# Tuning an antibody Fv against a response regulator domain

The binder covers a mixed surface, where exposed methionines and other nonpolar side chains lie beside a pair of aspartates and several lysines, mostly on helices and loops. This surface belongs to a response regulatory domain-containing protein from the Parcubacteria group.

Target sequence: MNSKPLVLIVDDEPEMLDIYGTVLRQAGFDVVLARDGQEGIGVAKKTHPDLILMDIKMPVLDGMDATMKLKSDEATRDIKVVFLTAFGDPEVDKKVAHAYGAIDFVKKGATSLDEFARLVGGYIAKGDVGNAPTPS

Starting Fv: VH: QVQLVQSGAEVKKPGSSVKVSCKAFGGNVFVPAISWVRQAPGQGLEWMGRIVPVFGNRNYAQKFQGRVTLIADKSTNTAYMELSSLRSEDTAVYYCAGLYPRDNTPLIEIWGQGTMVTVSS VL: DIQMTQSPSSLSASVGDRVTITCRASQGIDNFLAWYQQKPEKAPKSLIYAADILQSGVPSRFSGSGSGTDFTLTISSLQPEDFATYYCQQDFQYPVTFGGGTKVEIK

The predicted pose of the binder on its target:
């Protein structure tokens, strides 16, 4: 393990950034933060995280727009995105997440913080096996 | 192949409301981001707002805040734009446009044919 | 709101001419700039997104360039079917805004 996995958290609520940032750092991840979709794209281009946790409902530019923009750019399209959604959002499922270029979604508050950290680790690990390119 | 078909032209009196429909064929109305754009006669394009039905997001241009309501109805596979307190300046062609997400490819943008709304006394 | 200023507002050109249309944003918008073509009585058609990426099915005589605040649409060899009004559009932040349009008339 030569470097910690890097997670970008994009959420317009400072408390959510603090809570999830702390949990993931304690679980062994490096964390960078952004407060809207526009900032999230900028940070993703600069830092090339292993995973983006993308809140959907944000001012300035929402997480759906941000994700579609990231997936339309060759420089960032390989970065994994998982949506963070409110527990009351209707009709959200894995197919919908895939349609917008995310690999899955997680409802905020639906898991314990320890379980959340394990989910994040699982998302990062999944793509390394199934989608890893041949070493060059 | 997705198509967006809009309701027919309407003539309205000042102070009334209009509800323009946008029905999806060959695709789902709930998956795309649906924007509403209008164009007054002889003028340019003006974005009014958008809805992402599957996530419940709505964003309106400030100019229309309080007068415009964007709705999607899954049972009829139809999006609606409702504009209230109409005035003569609202005379325009109203378009719906669906921005359909796809993995690994450029976004595909599908426009309705437009709906002429005329506001006159 | 981000204002998009297009120039010229109109132009006349001959078939085969190189046509250049410019668009300036009132603040930096990275490459979140699209170009649309609209013919009379028709909905707009997307030509270019992300400043320089051609939409599927758009002829290669169309190209886009620029980033930040200054953007250009070029038609390398104008054809009769290119008679239309062209709009730039930013989607860097809400509200989404369009330029005022450039009407291209074939001489």
């Amino acid at each position: 393990m030569n470097s910690k996995p890097l997670v970008l958290i994009v959420d317009d609520e400072p408390e959510m950034l603090d809570i999830y940032g702390t949990v993931l750092r304690q679980a062994g991840f490096d964390v960078v933060l952004a407060r809207d979709g526009q900032e999230g794209i900028g940070v993703a281009k600069k830092t090339h995280p292993d995973l983006i946790l993308m809140d959907i409902k944000m001012p300035v530019l929402d997480g759906m727009d941000a994700t579609m923009k990231l997936k339309s750019d060759e420089a960032t399209r390989d970065i994994k995105v998982v949506f963070l959604t409110a527990f009351g959002d209707p009709e959200v499922d894995k197919k919908v997440a895939h349609a917008y270029g995310a690999i899955d979604f997680v409802k905020k508050g639906a898991t314990s913080l320890d379980e959340f950290a394990r989910l994040v680790g699982g998302y990062i690990a999944k793509g390394d096996v199934g989608n890893a390119p041949t070493p060059s | 192949q997705v198509q967006l078909v809009q309701s027919g032209a309407e003539v309205k009196k000042p102070g009334s409301s209009v509800k323009v429909s946008c029905k999806a064929f060959g695709g789902n109305v709930f998956v795309p981001a649906i924007s509403w754009v209008r164009q007054a006669p002889g003028q340019g394009l003006e974005w009014m707002g958008r809805i992402v039905p599957v996530f419940g997001n709505r964003n309106y241009a400030q100019k229309f805040q309080g007068r415009v309501t964007l709705i999607a109805d899954k049972s009829t596979n139809t999006a609606y734009m409702e504009l209230s307190s109409l005035r003569s300046e609202d005379t325009a062609v109203y378009y719906c446009a669906g921005l359909y997400p796809r993995d690994n490819t450029p976004l595909i943008e599908i426009w309705g044919q437009g709906t002429m709304v005329t506001v006159s006394s | 709101d981000i204002q998009m200023t297009q120039s010229p507002s109109s132009l006349s050109a001959s078939v085969g001419d190189r046509v250049t249309i410019t668009c300036r944003a009132s603040q930096g918008i990275d490459n979140f700039l699209a170009w649309y073509q609209q013919k009379p009585e028709k909905a707009p058609k997307s030509l270019i997104y992300a400043a320089d990426i051609l939409q599927s099915g758009v002829p290669s005589r169309f190209s886009g360039s620029g980033s930040g605040t200054d953007f250009t649409l070029t038609i390398s060899s104008l054809q009769p079917e290119d008679f239309a009004t062209y709009y730039c559009q930013q989607d860097f932040q809400y509200p989404v805004t369009f330029g005022g349009g450039t009407k291209v008339e074939i001489k």

All structures here are predicted, and every effect on binding is a computed judgment of the modelled interface, with nothing measured. Numbering runs sequentially along each chain rather than following an antibody scheme, and binder residues are marked VH or VL.

At the start, VH CDR-H2 and CDR-H3 cover target M64, M68, V96 and Y100, while VL reaches target Q38, K45 and K69. Both chains contact target D62 and D65. Each round mutates the working design, the best so far, and is compared with it.

## Round 1: Y to R at VL position 94

Computed binding falls steeply. VL Y94, in CDR-L3, packs against target V60, L61 and D62, pairs its backbone with V60, and hydrogen bonds to D62 and D65. With arginine, no reliable pose emerges. A positive charge might seem suited to the aspartates, but a flexible side chain probably cannot replace the ring's combination of packing and precise hydrogen bonding. Tyrosine stays.

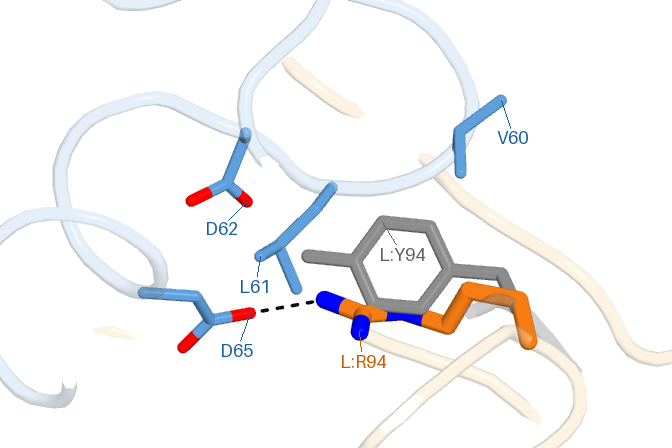
Y to R at VL position 94 beside target V60, L61, D62 and D65, with the old side chain gray, the new one orange and target residues blue. The close-ups each come from a single predicted structure, whose polar contacts are dashed; the text follows the consensus of the predictions, so the two can differ.

## Round 2: F to Y at VH position 55, G to Y at VH position 56, N to F at VL position 31

This combination ranks far worse and is dropped. VH F55, in CDR-H2, rests on target I56, M64 and V92, whereas VH G56 and VL N31 have no stable contacts. The variant cannot be placed with confidence. A hydroxyl may suit the nonpolar patch poorly, or replacing glycine may strain the loop, but these effects cannot be separated.

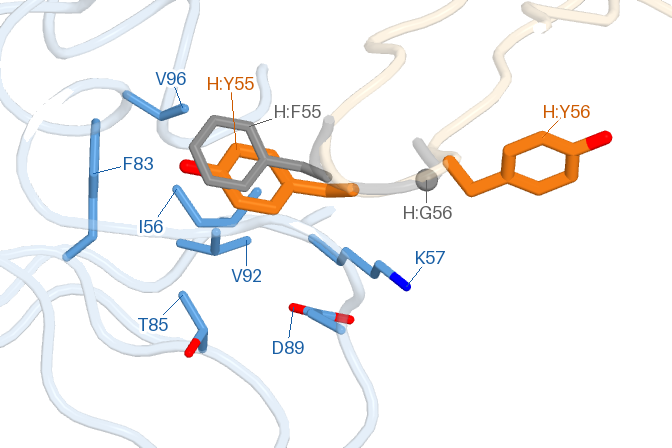
F to Y at VH position 55 and G to Y at VH position 56, overlaid on the earlier pose near target I56, K57, V92 and V96.

## Round 3: R to D at VH position 50

The mutation is predicted to be strongly deleterious. VH R50, in CDR-H2, forms salt bridges with target D62 and D65, and the aspartate variant has no dependable pose. Reversing the charge probably turns attraction into repulsion. The working design is unchanged.

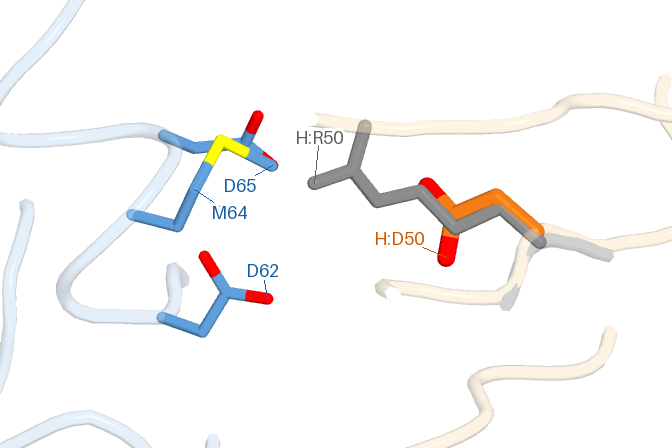
R to D at VH position 50, overlaid on the earlier pose with target D62, M64 and D65.

## Round 4: R to I at VH position 50, D to N at VH position 103, F to H at VL position 92

The result is a large predicted loss, and the set is discarded. Isoleucine offers target D62 and D65 no polar partner, a plausible cost. However, VL F92, which contacts target Q38, also changes, as does VH D103, which has no steady contact. With the pose uncertain, the cause remains open.

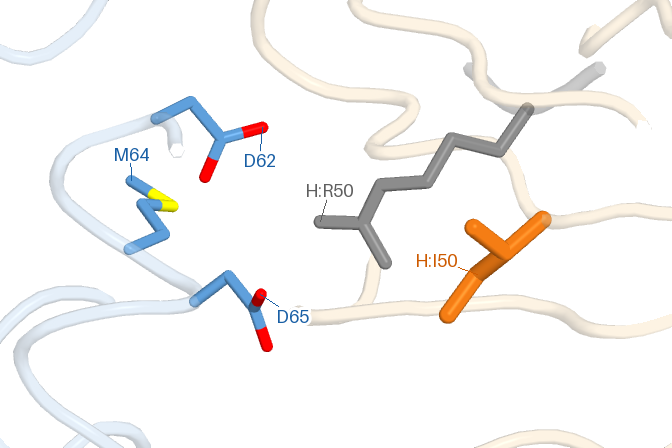
R to I at VH position 50 near target D62, M64 and D65.

## Round 5: F to S at VL position 92

This mutation is expected to enhance affinity, and it enters the working design. VL F92, in CDR-L3, packs on target Q38 and hydrogen bonds to it through the backbone. Serine keeps that bond and gives up the packing. The ring therefore seems dispensable, and a small polar residue may sit more easily beside glutamine, although no new contact at this position explains the gain.

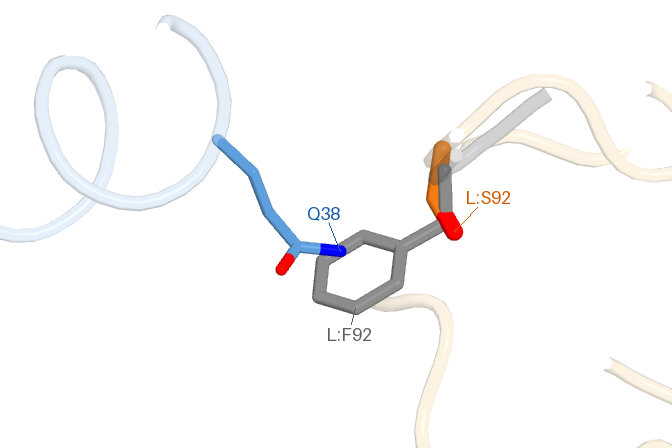
F to S at VL position 92 beside target Q38.

## Round 6: F to N at VH position 55, P to M at VH position 101, Y to N at VL position 94

Computed binding drops sharply, so none of these is kept. The mutations remove the rings of VH F55 and VL Y94, along with VH P101, which lies against target A99 and Y100. No convincing pose remains. Lost packing is a reasonable explanation, though its share at each site is unknown.

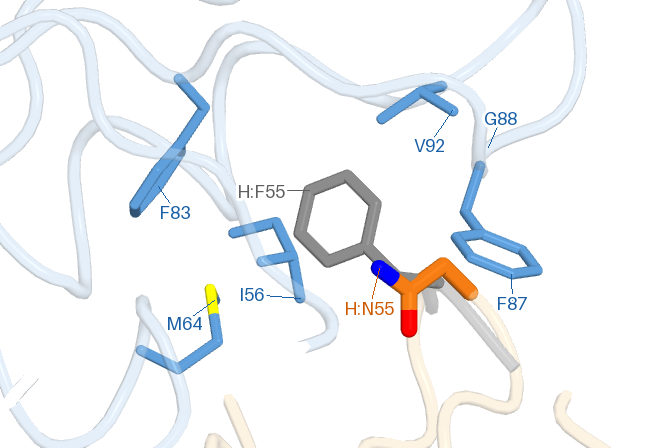
F to N at VH position 55, overlaid on the earlier pose near target I56, M64, F87 and V92.

## Round 7: R to D at VH position 102

The variant ranks worse and is set aside. VH R102, in CDR-H3, only grazes target A99, and aspartate makes no lasting contact. Elsewhere, VH V54 loses its packing on target V96. The cost may be indirect, through a small shift in how the loops sit.

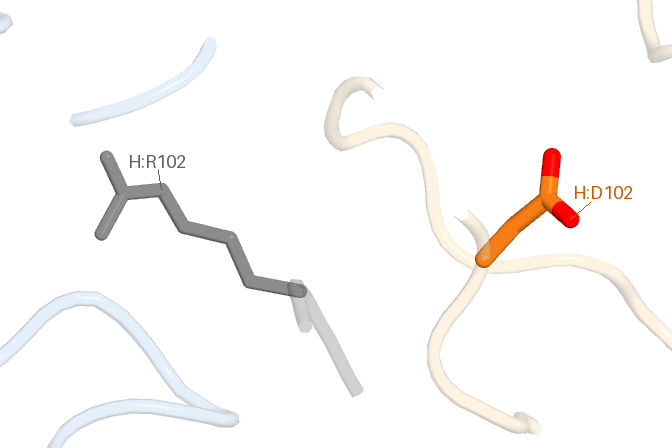
R to D at VH position 102, with the old binder overlaid on the new pose and no target residue near enough to draw.

## Round 8: D to E at VL position 91

The longer acid is expected to reduce affinity. VL D91, in CDR-L3, holds target K69 through a salt bridge and a backbone hydrogen bond. Glutamate keeps only the backbone bond, while VL S92 switches from backbone to side chain in bonding to target Q38. The extra methylene probably misplaces the carboxylate, so aspartate is retained.

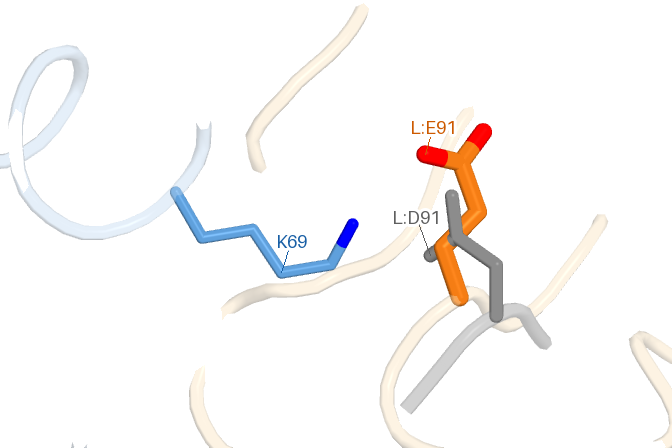
D to E at VL position 91 beside target K69.

## Round 9: A to M at VH position 33, R to I at VH position 102, Q to K at VL position 93

Together these are predicted to be neutral, and the working design stands. VH M33 keeps the backbone hydrogen bond to target Y100 and adds packing on D65, M68 and Y100. VH I102 has no steady contact. VL K93 packs on target Q38 and V60 but lacks the glutamine's hydrogen bond to Q38.

Meanwhile, VH R50 loses its salt bridge to target D62 and lies near the like charge of K69, and VL S92 loses its backbone bond to Q38. Added packing and lost polar contacts may cancel.

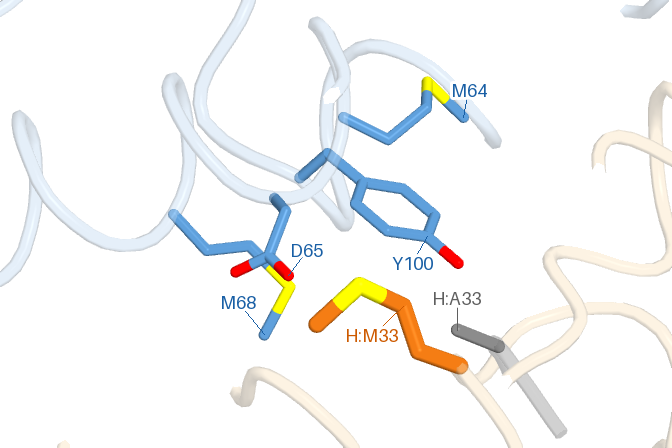
A to M at VH position 33 among target M64, D65, M68 and Y100.

## Round 10: D to Q at VL position 91

A large predicted loss follows, and the mutation is rejected. Glutamine cannot form the salt bridge that VL D91 makes with target K69, and the model finds no trustworthy pose. Taken with the milder loss for glutamate, this suggests that both charge and length matter here.

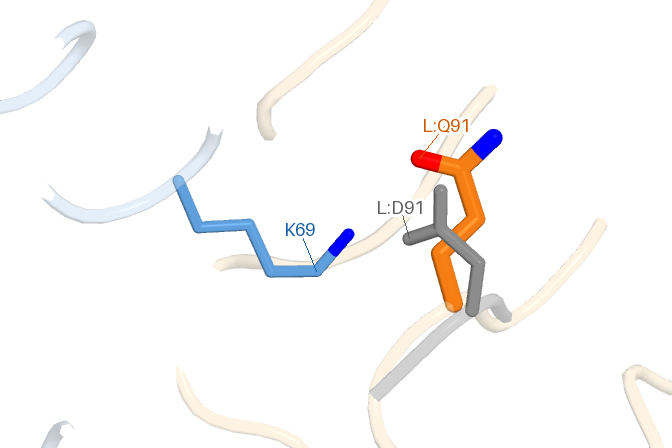
D to Q at VL position 91, overlaid on the earlier pose with target K69.

## Round 11: N to D at VH position 59, L to I at VH position 107, S to E at VL position 92

This set ranks far below the working design and is not carried forward. Beforehand, VH N59 brushes target M58, P59 and D62, VH L107 packs on M68, and VL S92 bonds to Q38. Afterwards, the pose is unreliable. New negative charge near target D62 could be repulsive, but the other mutations may also contribute.

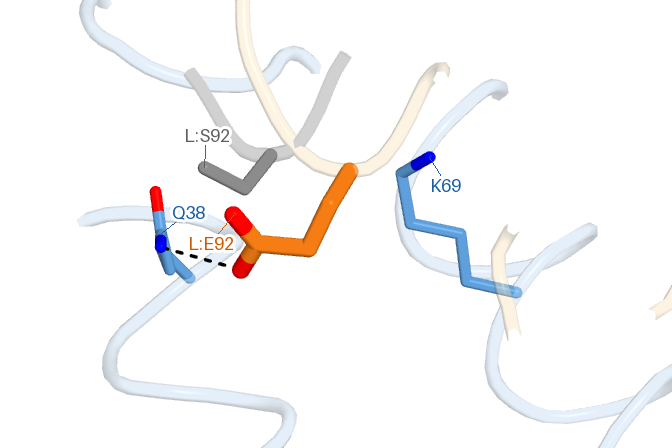
S to E at VL position 92 near target Q38 and K69.

## Round 12: N to E at VH position 57

Affinity is expected to fall greatly. VH N57, in CDR-H2, packs on target K57 and hydrogen bonds to D62. Glutamate might have paired with the lysine, yet it gives no credible pose. Replacing a hydrogen bond donor with a longer acid next to target D62 is the likely problem. Asparagine remains.

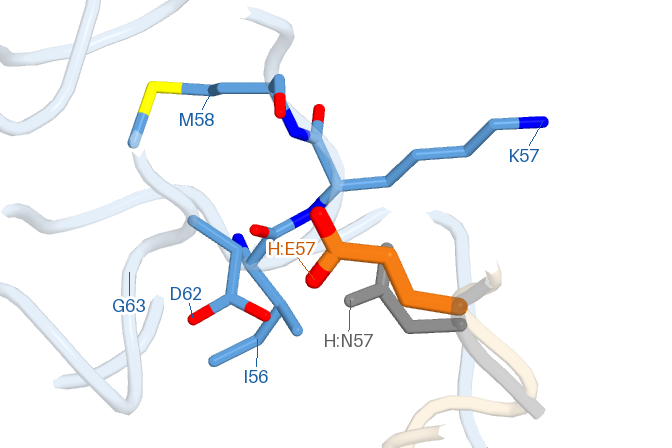
N to E at VH position 57, overlaid on the earlier pose near target K57, M58 and D62.

## Round 13: R to Q at VH position 50, D to A at VL position 30, S to P at VL position 92

The trio is predicted to be highly deleterious and is dropped. It removes the charges that pair VH R50 with target D62 and D65, and VL D30 with target K45. Proline also constrains the backbone where VL S92 bonds to target Q38. Any of these could account for the lack of a well-defined pose.

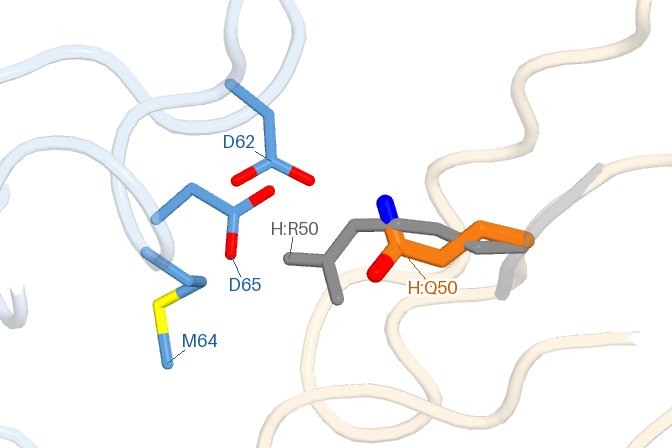
R to Q at VH position 50, overlaid on the earlier pose with target D62, M64 and D65.

## Round 14: P to M at VH position 32, R to H at VH position 50, R to P at VH position 102, F to W at VL position 32

Computed binding goes up, and all four mutations join the working design. VH H50 replaces the arginine's salt bridges with a hydrogen bond to target D62, and VH N59 gains a bond to the same residue. Those salt bridges are thus not essential in this setting.

VL W32, in CDR-L1, packs on target K69 but loses the phenylalanine's contact with I41. VH M32 still only skims target Y100, VH P102 lightly touches M68 and A99, and VH V52 loses its packing on M64. These contacts do not clearly explain the gain, which belongs to the group.

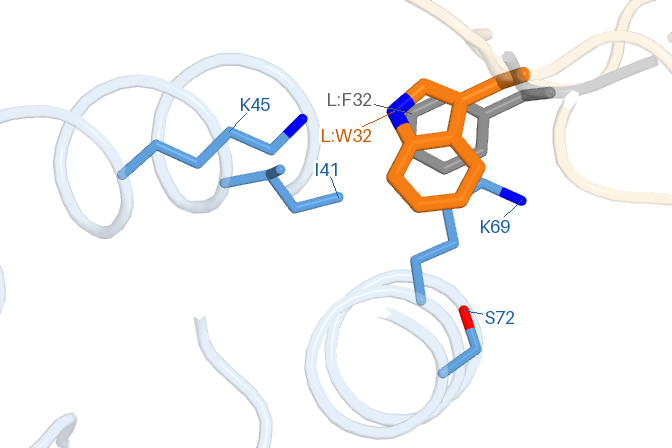
F to W at VL position 32 near target I41, K45, K69 and S72.

## Round 15: L to K at VH position 99, L to F at VH position 107, E to N at VH position 109

These CDR-H3 mutations bring a predicted gain and are kept. VH K99 preserves the leucine's packing on target M68 and adds a salt bridge to D65, despite lying near the positive K69. VH L107 had only a marginal contact with M68 by this stage, and neither VH F107 nor VH N109 touches the target steadily.

Elsewhere, VH V31, V52 and F55 gain packing on target V96, M64 and D89 respectively, while VH N59 loses its bond to D62. Lysine's nonpolar stem and charged tip seem well matched to this site, but its contribution is not isolated.

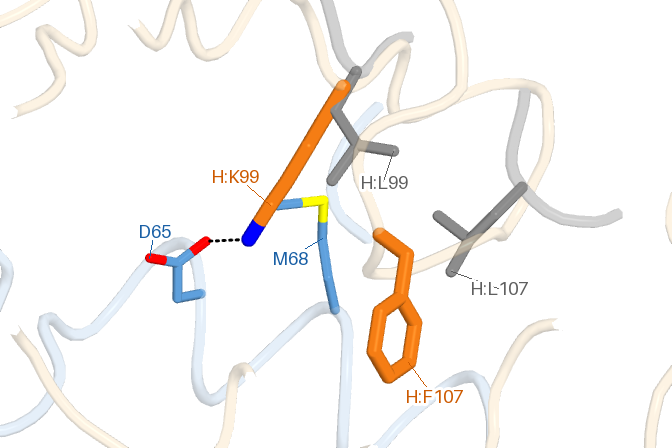
L to K at VH position 99 and L to F at VH position 107, with target D65 and M68.

## The resulting design

The best design combines the mutations of rounds 5, 14 and 15. It ranks far better than the start, and its interface is predicted with confidence.

Final Fv: VH: QVQLVQSGAEVKKPGSSVKVSCKAFGGNVFVMAISWVRQAPGQGLEWMGHIVPVFGNRNYAQKFQGRVTLIADKSTNTAYMELSSLRSEDTAVYYCAGKYPPDNTPFINIWGQGTMVTVSS VL: DIQMTQSPSSLSASVGDRVTITCRASQGIDNWLAWYQQKPEKAPKSLIYAADILQSGVPSRFSGSGSGTDFTLTISSLQPEDFATYYCQQDSQYPVTFGGGTKVEIK

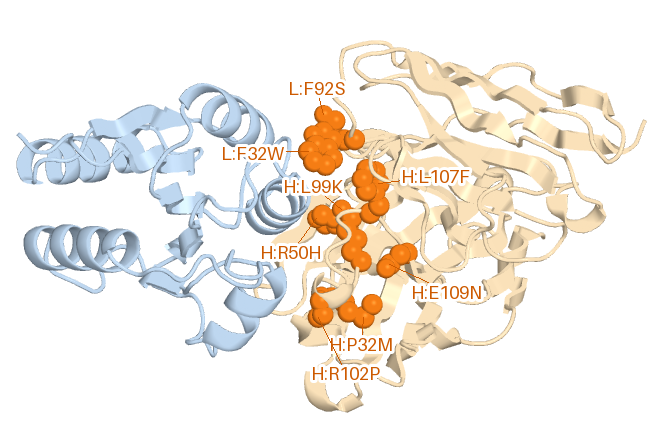
The final complex, with the target pale blue, the binder pale orange and side chains that differ from the start as orange spheres.

## What the predictions favor on this surface

On the nonpolar side, the predictions favor hydrophobic cover. VH F55 lies against target I56, M64, V92 and F105, flanked by VH V52 and V54, while VH P101 and P106 cover M68. This advice rests mainly on the modelled contacts, since F55 and P101 change only in combinations.

Around target D62 and D65, they favor hydrogen bond donors and well-placed positive charge: tyrosine at VL 94, asparagine at VH 57 and, within its group, lysine at VH 99. Positive charge alone does not substitute for the tyrosine ring.

The target lysines are best met by short acids, with VL D91 at K69 and, less directly tested, VL D30 at K45. An aromatic residue at VL 32 packs on K69, and serine at VL 92 suits target Q38.

The changes to avoid are acids at VH 50, 57 or 102, lengthening or neutralizing VL D91, and replacing the ring of VL Y94.